# Reading a Nanobody Interface: Swaps Against a Bacterial Hydrolase

The target is 1,4-dihydroxy-2-naphthoyl-CoA hydrolase from Chlamydiota, an enzyme that cleaves a CoA thioester; the chain used may be one domain of it.

Target sequence: MVFFIARNKVRMHDTDMAGLLYFARQFRFAHDALEDFVTSEGYNFDQVFHHEKFVFVIVHCEADYYAHLKVGDELKVLLACEHIGETSFTIVYRIYNQDENLVGTVKTVHVTLDTATRKKMTIPDKLRASLNKYREDSSS

The binder is a nanobody, a single antibody domain that reaches its target largely through three loops, CDR1 to CDR3.

Starting nanobody: QVQLQESGGGLVQPGGSLRLSCAASGDISKFIVMGWYRQSPGKQRELVATIDSKGAALHVYSVKGRFTISRENAKNAWYLQMNSLKPEDTGVYYCHAQYSPYGSSWGQGTQVTVSS

Backbone model:
Amino acid sequence: MVFFIARNKVRMHDTDMAGLLYFARQFRFAHDALEDFVTSEGYNFDQVFHHEKFVFVIVHCEADYYAHLKVGDELKVLLACEHIGETSFTIVYRIYNQDENLVGTVKTVHVTLDTATRKKMTIPDKLRASLNKYREDSSS
Amino acid sequence: QVQLQESGGGLVQPGGSLRLSCAASGDISKFIVMGWYRQSPGKQRELVATIDSKGAALHVYSVKGRFTISRENAKNAWYLQMNSLKPEDTGVYYCHAQYSPYGSSWGQGTQVTVSS
């Protein structure tokens, strides 16, 4: 199984007064990695909505927190696809700090929707191919 | 502190295989994540592969289909099977373990050289 790597950094606006990460900001780091991934695969979010005629939306998210993050920490976010269904896909994010320690995880479930009808649709072939490149193995 | 010891490096021809081993002084079933990193001459150390306590294995794209990380809890060890080796795989390979939220250790490194 393979993963996509995105990089980020903890900034002052991500933290509370003590300089520790506000818990919800972990989802922002995951979403930044998703945007970097989608861009690297040749999508533009604005073009997807207006020209490709689909969007994907999050219907479930969860996170685990293993260690604190502080202002100035350098992040490596490993993105892999855990599951690919007919109209949905699940992304897992593993967040590492500058010491190569896993500090947290995020999981998001996405559904593909037709922009005109707002109904669930089959994952477009191009997106499915991109997700398959980074699929987690179901067994080993 | 957990101590790590690499073995299995060496000189190999292109297309050859090597198996790296990392032995830990602690119970790896309790470790958070174990990994392999490499440092090519003049470059920064880079992640090659990780395996967690549940056996989920991740590999960097450049080694897809050629390298496989695995672990053996009974021996407190994890491995990197390297097949179809290329000259660009040359470097010092380090094992790494995160054994607690803030505790981690590096091995000393083992040289892998791929040349004809």
């Amino acid at each position: 199984m393979v993963f996509f790597i995105a990089r980020n950094k903890v900034r002052m606006h991500d933290t509370d007064m003590a300089g520790l990460l506000y818990f919800a900001r972990q989802f922002r780091f995951a979403h930044d990695a998703l945007e970097d991934f989608v861009t690297s695969e040749g999508y533009n979010f604005d073009q997807v909505f207006h020209h490709e005629k689909f969007v994907f939306v999050i219907v479930h998210c969860e996170a685990d927190y293993y260690a604190h993050l502080k202002v100035g920490d350098e992040l490596k976010v490993l993105l892999a696809c855990e599951h690919i269904g007919e109209t949905s896909f699940t992304i897992v994010y593993r967040i590492y700090n500058q010491d190569e320690n896993l500090v947290g995880t995020v999981k998001t479930v996405h559904v593909t929707l037709d922009t005109a009808t707002r109904k669930k649709m089959t994952i477009p072939d191009k997106l499915r191919a991109s997700l398959n490149k980074y699929r987690e193995d179901s067994s080993s | 502190q957990v101590q790590l010891q690499e073995s299995g490096g060496g000189l190999v021809q292109p297309g050859g295989s090597l198996r790296l081993s990392c032995a830990a002084s602690g119970d790896i079933s309790k470790f958070i994540v174990m990994g392999w990193y490499r440092q090519s001459p003049g470059k920064q150390r880079e992640l090659v592969a990780t395996i967690d306590s549940k056996g989920a294995a991740l590999h960097v794209y450049s080694v897809k289909g050629r390298f496989t990380i695995s672990r053996e809890n009974a021996k407190n060890a994890w491995y990197l099977q390297m097949n179809s080796l290329k000259p660009e795989d040359t470097g010092v390979y380090y094992c790494h373990a995160q054994y607690s939220p803030y505790g981690s250790s590096w091995g000393q490194g083992t040289q892998v050289t791929v040349s004809s």

Residues are numbered sequentially along each chain, not by an antibody scheme. The site on the target combines three surfaces. Strands supply a largely greasy patch, including Met1, Phe3, Leu78, Ala80 and Val92, with Arg94 and Tyr96 alongside. One loop offers Tyr66 to His68, and another runs from the acidic Asp99 and Glu100 to Asn101 and Leu102. The C-terminal segment adds Asn132 to Tyr134 and Glu136 to Ser140.

Structures and binding changes alike are computed forecasts, and no experiment has checked them. Each candidate alters the incumbent, the best design so far. Try guessing each outcome before reading on.

## 1. Histidine 96 to lysine

What happens when His96, in the nanobody's CDR3, becomes lysine? The histidine packs against the target's Glu100, in an acidic stretch of loop.

Prediction: the candidate scores above the incumbent and replaces it. Lys96 still packs on Glu100, and its side chain now hydrogen-bonds to Asn101 and to the backbone of Asp99 and Glu100. A likely reason is that lysine's positive charge suits this acidic loop.

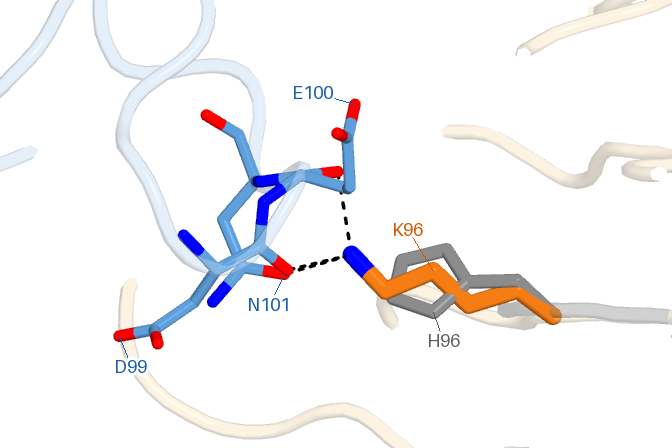
Histidine 96 to lysine, old side chain gray and new one orange, with target residues Asp99, Glu100 and Asn101 in blue. These views use one predicted model apiece and draw its polar contacts as dashes; the text counts only contacts that most of the models share.

## 2. Isoleucine 32 to lysine, with glycine 103 to serine

Can two loop positions with little to do be put to work? Ile32, in CDR1, only grazes the target's Leu102, and Gly103, in CDR3, has no lasting contact.

Prediction: the candidate ranks level with the incumbent, which stays. Lys32 now lies against the target's Tyr66, while Ser103 still finds no partner. Nearby, the binder's Val33 packs on Leu102 and its Pro101 on Tyr66. These modest gains bring no computed advantage, and the contacts do not say why.

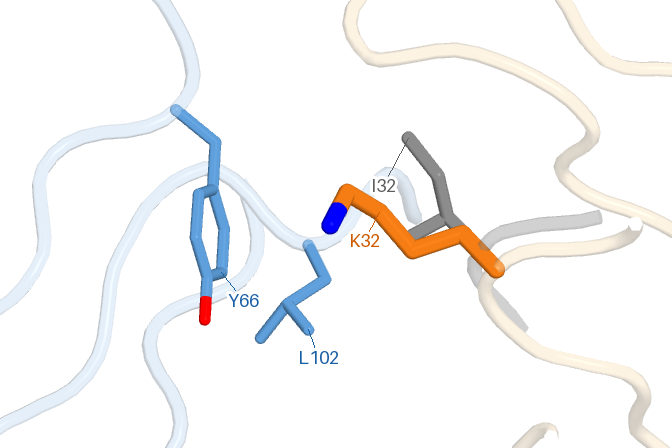
Isoleucine 32 to lysine, with target residues Tyr66 and Leu102.

## 3. Threonine 50 to arginine, with tyrosine 102 to threonine

How does the interface respond to a large charged residue in CDR2 and a small one in CDR3? Thr50 lightly touches the target's Tyr96. Tyr102 packs on the target's Ala67, and its side chain hydrogen-bonds to the backbone of His68.

Prediction: computed binding goes down sharply, so the incumbent stays. The model finds no dependable placement for the variant, leaving no new contacts to interpret. Threonine lacks tyrosine's aromatic ring, which may matter, but the two swaps cannot be separated.

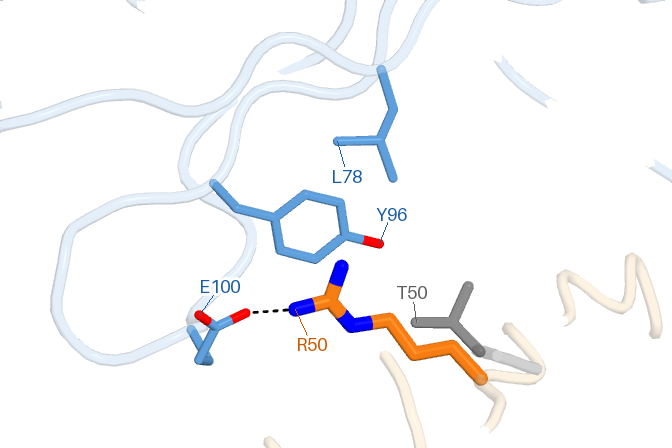
Threonine 50 to arginine, with target residues Leu78, Tyr96 and Glu100.

## 4. Threonine 50 to tryptophan

Would a broad aromatic side chain make more of position 50 in CDR2, where threonine makes only light contact with the target's Tyr96?

Prediction: this is a far poorer predicted binder, and the incumbent stays. Yet Trp50 packs on the target's Arg94 and Tyr96 and hydrogen-bonds to Tyr96, while the binder's Tyr102 gains contacts with His68. Against that, the binder's Leu47 no longer packs on Leu78, and His59 loses its backbone pairing with Phe3. Probably the bulk of tryptophan disturbs its neighbors more than its own contacts repay.

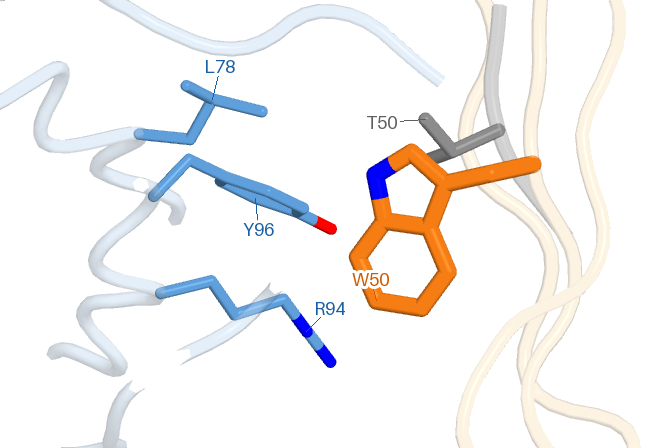
Threonine 50 to tryptophan, with target residues Leu78, Arg94 and Tyr96.

## 5. Valine 33 to tyrosine, with proline 101 to arginine

What if two modest contact residues both grow? Val33, in CDR1, lightly meets the target's Tyr96 and Leu102; Pro101, in CDR3, lightly meets Tyr66, Ala67 and Asn101.

Prediction: the candidate ranks far lower, and the incumbent is kept. No reliable docked arrangement emerges. Added size in a close-fitting region is a plausible cause, but the pair does not reveal which swap matters.

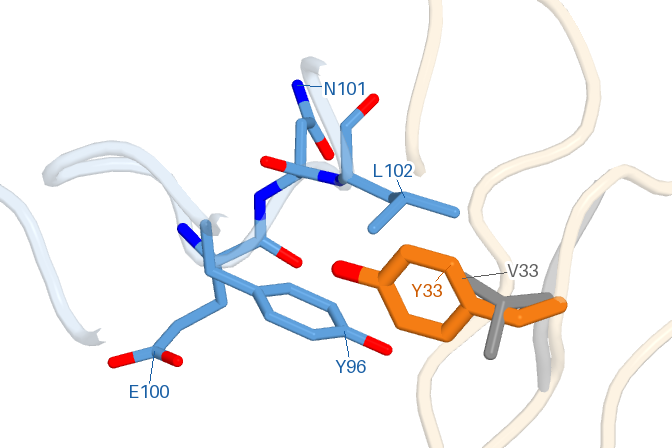
Valine 33 to tyrosine, laid onto the earlier design's pose, with target residues Tyr96, Glu100, Asn101 and Leu102.

## 6. Histidine 59 to isoleucine

Does the side chain of His59, in CDR2, matter? The residue's backbone pairs with that of the target's Met1 and Phe3, and its side chain also hydrogen-bonds to the backbone of Met1.

Prediction: there is no real change in rank, so the incumbent stays. Ile59 keeps the backbone pairing and loses the side-chain bond. That bond therefore seems to contribute little.

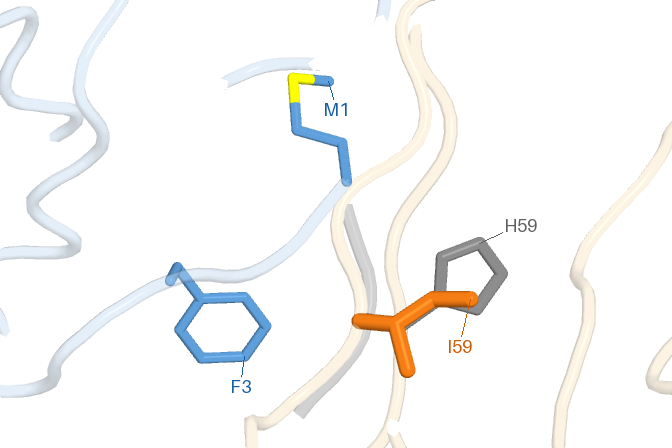
Histidine 59 to isoleucine, with target residues Met1 and Phe3.

## 7. Serine 104 to proline

Can proline stand in for Ser104, in CDR3, which hydrogen-bonds to the target's Asn101?

Prediction: the candidate scores far below the incumbent, which remains. The variant has no trustworthy predicted pose. Proline's side chain has no hydroxyl to offer Asn101, a probable part of the problem.

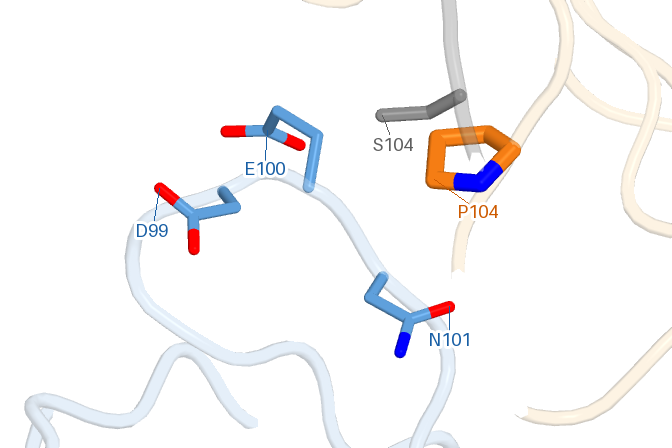
Serine 104 to proline, with target residues Asp99, Glu100 and Asn101.

## 8. Glutamine 98 to serine

Is a shorter polar residue enough at position 98 in CDR3? Gln98 packs on the target's Asn101 and Leu102, and its side chain hydrogen-bonds to the backbone of Leu102.

Prediction: computed binding goes down by a wide margin; the incumbent holds. The model cannot place this variant with confidence. Serine is polar but short, so it probably cannot replace both the packing and the hydrogen bond.

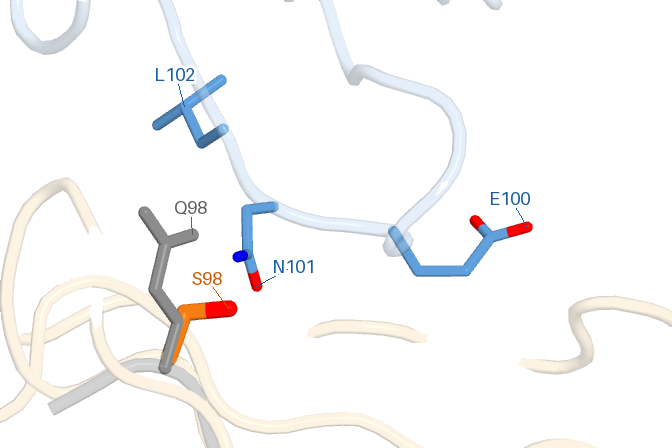
Glutamine 98 to serine, laid onto the earlier design's pose, with target residues Glu100, Asn101 and Leu102.

## 9. Glutamine 98 to leucine

If size is kept but polarity is given up, does position 98 fare differently? The incumbent's glutamine still packs on the target's Asn101 and Leu102 and bonds to the Leu102 backbone.

Prediction: leucine also makes a far poorer predicted binder, and the glutamine stays. Again no dependable pose results. Leucine has bulk but cannot hydrogen-bond through its side chain; alongside the serine result, this suggests that the site needs both reach and polarity.

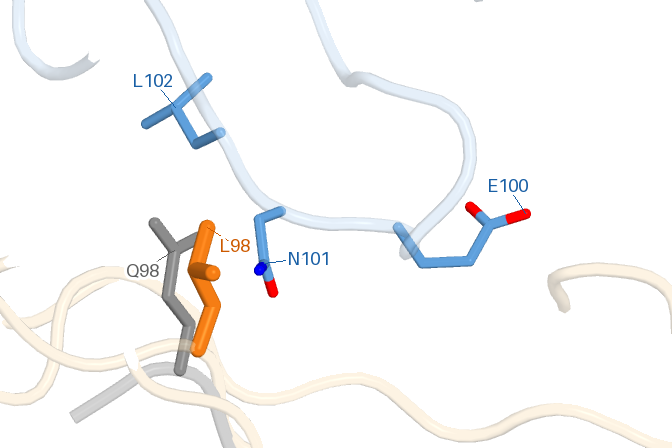
Glutamine 98 to leucine, laid onto the earlier design's pose, with target residues Glu100, Asn101 and Leu102.

## 10. Histidine 59 to leucine

What does leucine do at position 59, where histidine has backbone pairing with the target's Met1 and Phe3 plus a side-chain bond to the Met1 backbone?

Prediction: it scores neither clearly above nor clearly below the incumbent, which stays. The backbone pairing survives, the side-chain bond goes, and the binder's Leu58 picks up packing on Glu136. As with isoleucine, the preserved backbone contact is the likely reason for the tolerance.

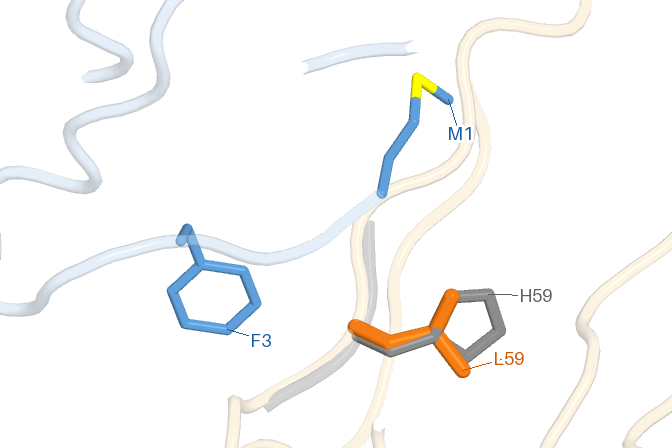
Histidine 59 to leucine, with target residues Met1 and Phe3.

## 11. Leucine 58 to tyrosine

Would an aromatic residue suit position 58 in CDR2, where leucine packs on the target's Met1, Phe3 and Arg94?

Prediction: the candidate ranks lower, and leucine is kept. Tyr58 retains those contacts and adds Ala80, and the binder's Asp52 forms a salt bridge with Arg94. Elsewhere, the binder's Tyr37 loses its hydrogen bond to Glu100. That loss may contribute, but the contacts do not fully explain the result.

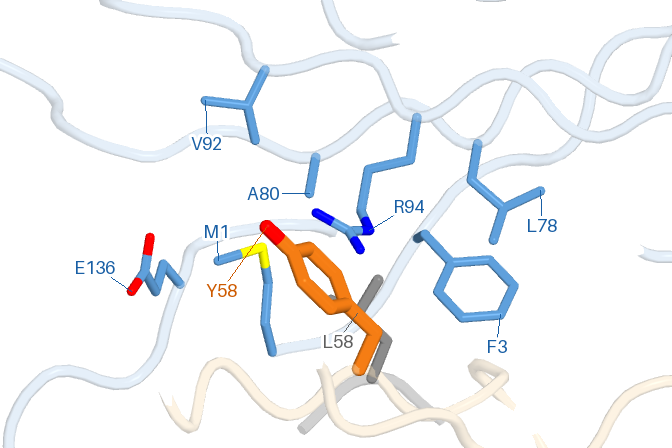
Leucine 58 to tyrosine, with target residues Met1, Phe3, Leu78, Ala80, Val92, Arg94 and Glu136.

## 12. Tyrosine 102 to phenylalanine

How much does one hydroxyl matter? Tyr102, in CDR3, packs on the target's Ala67 and uses its side chain to hydrogen-bond to the His68 backbone.

Prediction: this is a poorer predicted binder, so tyrosine remains. Phe102 still packs on Ala67, but the bond to His68 is gone. Because the ring is kept and only the hydroxyl removed, the lost bond is the likely cause.

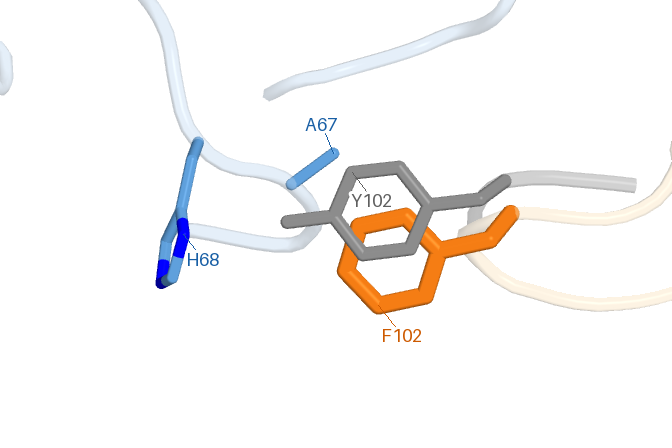
Tyrosine 102 to phenylalanine, with target residues Ala67 and His68.

## 13. Histidine 59 to valine

Does a smaller, branched side chain change the picture at position 59, where histidine combines backbone pairing to the target's Met1 and Phe3 with a side-chain bond to Met1?

Prediction: the two designs rank about equal, and the incumbent stays. Val59 preserves the backbone pairing, and the binder's Lys64 gains a side-chain bond to the Lys133 backbone. Once more, the side chain at 59 appears less important than its backbone.

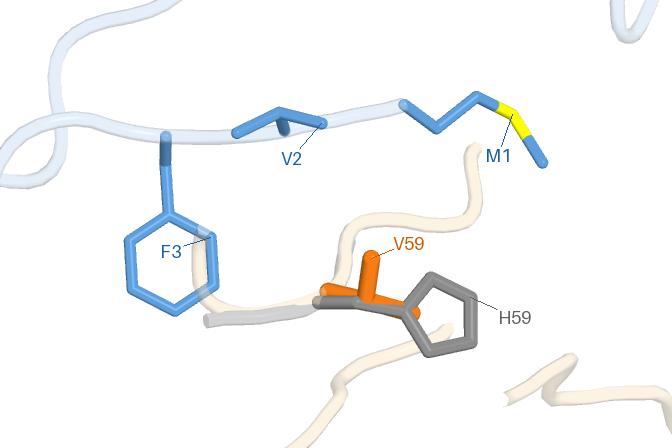
Histidine 59 to valine, with target residues Met1, Val2 and Phe3.

## 14. Leucine 58 to methionine

What does a more flexible greasy side chain do at position 58, where leucine touches the target's Met1, Phe3 and Arg94?

Prediction: computed binding goes up, and the methionine is carried forward. Met58 touches the same three residues. Around it, the binder's Asp52 forms a salt bridge with Arg94, Val33 packs on Leu102, and Lys64 bonds to the Lys133 backbone. Methionine's flexibility may let the surroundings settle better, though its own contacts do not show this.

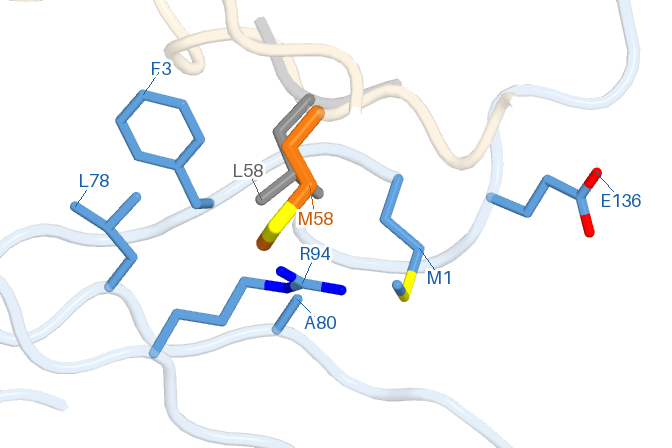
Leucine 58 to methionine, with target residues Met1, Phe3, Leu78, Ala80, Arg94 and Glu136.

## 15. Alanine 57 to arginine, with methionine 58 to tryptophan

Can two neighbors in CDR2 reach further together? Ala57 pairs through its backbone with the target's Met1, while Met58 packs on Met1, Phe3 and Arg94.

Prediction: the candidate is a better predicted binder and becomes the incumbent, with both swaps carried forward. Arg57 keeps its backbone bond and packs on Ser140. Trp58 adds Leu78, Ala80 and Val92 to the contacts methionine had. Tryptophan's large aromatic surface plausibly suits this greasy patch, but the gain belongs to the pair.

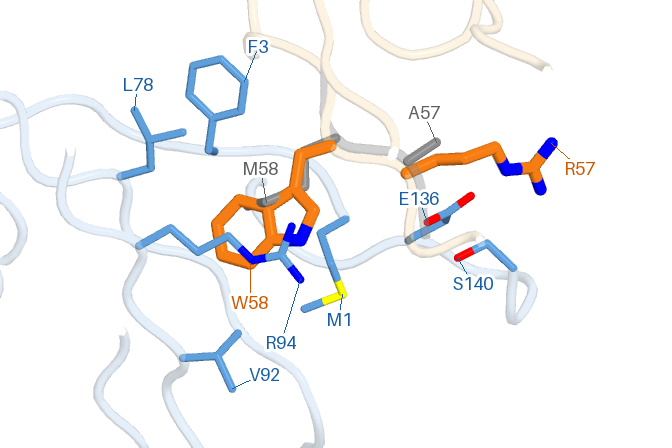
Methionine 58 to tryptophan and alanine 57 to arginine, with target residues Met1, Phe3, Leu78, Val92, Arg94, Glu136 and Ser140.

## 16. Valine 33 to tyrosine, with tyrosine 102 to histidine

Can the two loops accept a new aromatic pairing? Val33 packs on the target's Leu102; Tyr102 packs on Ala67 and bonds to the His68 backbone.

Prediction: the candidate scores far below the incumbent, which stays. Tyr33 keeps the contact with Leu102, but His102 only skims Ala67, His68 and Asn101. The weakened anchoring at 102 is a likely factor, though Tyr33 may share the blame.

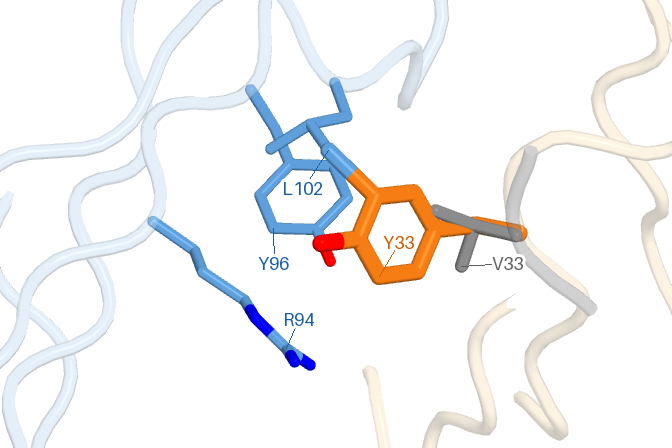
Valine 33 to tyrosine, with target residues Arg94, Tyr96 and Leu102.

## 17. Threonine 50 to alanine, with aspartate 52 to asparagine

What follows when two CDR2 side chains are trimmed or neutralized? Thr50 grazes the target's Tyr96, and Asp52 forms a salt bridge with Arg94.

Prediction: the candidate ranks far lower, and the incumbent remains. Ala50 touches Tyr96 as lightly as before, but Asn52 has no lasting contact. Trp58 gains a bond to Tyr96 yet loses Met1, Arg57 loses its backbone bond to Met1, and Leu47 leaves Leu78. Asparagine has no charge to pair with Arg94, a probable contributor, although the swaps were made together.

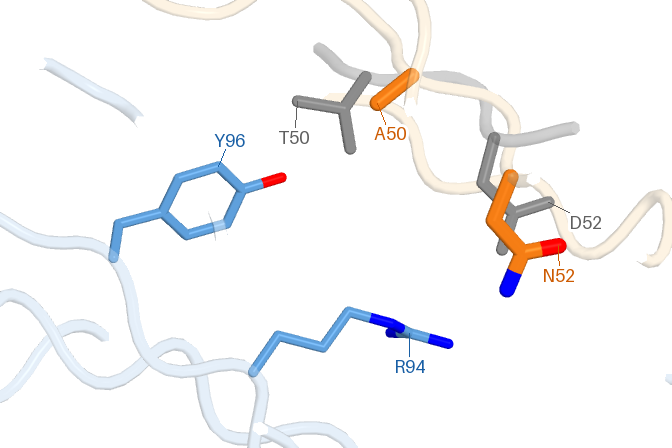
Threonine 50 to alanine and aspartate 52 to asparagine, with target residues Arg94 and Tyr96.

## 18. Tryptophan 58 to leucine

With Arg57 in place, does position 58 still need tryptophan? Trp58 packs on the target's Met1, Phe3, Leu78, Ala80, Val92 and Arg94.

Prediction: leucine scores below the incumbent, so tryptophan stays. Leu58 reaches only Met1, Phe3 and Arg94, and the binder's Asp52 loses its salt bridge with Arg94. The smaller side chain probably covers too little of the patch.

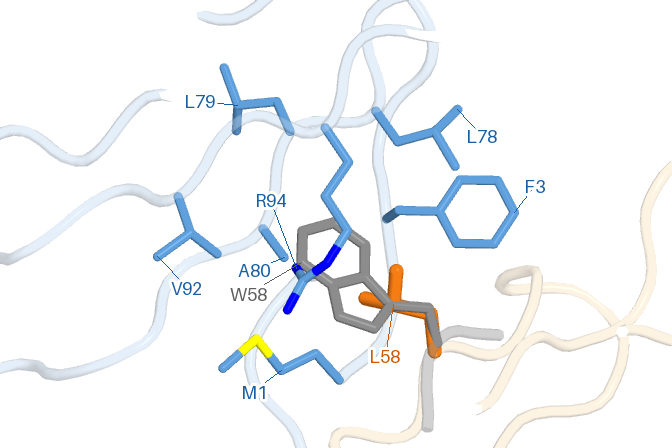
Tryptophan 58 to leucine, with target residues Met1, Phe3, Leu78, Leu79, Ala80, Val92 and Arg94.

## What this target wants from a binder

The overall best is candidate 15, which carries lysine 96, arginine 57 and tryptophan 58 and ranks far above the starting design in the predictions.

Final nanobody: QVQLQESGGGLVQPGGSLRLSCAASGDISKFIVMGWYRQSPGKQRELVATIDSKGARWHVYSVKGRFTISRENAKNAWYLQMNSLKPEDTGVYYCKAQYSPYGSSWGQGTQVTVSS

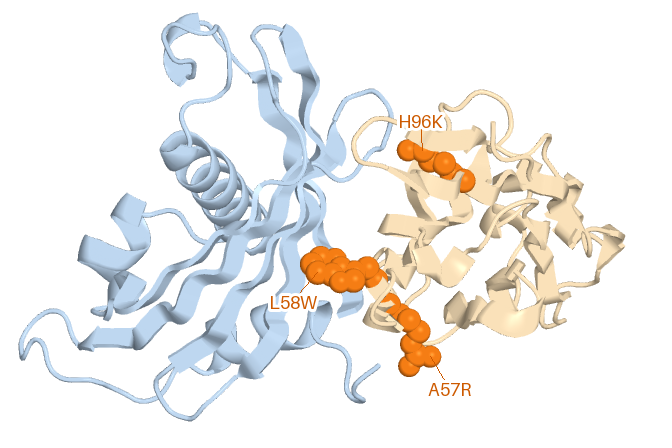
The whole final complex, target pale blue and binder pale orange, with side chains that differ from the start as orange spheres.

The predictions favor a broad, greasy contact at position 58 over the target's strand patch. Tryptophan beats leucine there with Arg57 present, and methionine beats leucine in the earlier background. Tyrosine falls short, so being aromatic is not enough. Arg57 remains promising but untested alone.

Against the acidic loop, they favor a positive charge at 96, a long polar glutamine at 98 and serine at 104. At 102, tyrosine's ring and hydroxyl both appear useful; losing the hydroxyl alone lowers the ranking. Aspartate at 52 is worth keeping opposite Arg94, though its replacement was tried only alongside another swap.

Position 59 tolerates isoleucine, leucine or valine while its backbone pairing persists. Position 50 calls for caution: tryptophan alone ranks far lower, and arginine and alanine do so in pairs. Tyrosine at 33 also appears only in poorly ranked pairs. The broader lesson is to avoid bulk that disturbs neighboring contacts, and not to assume that more contacts mean stronger predicted binding.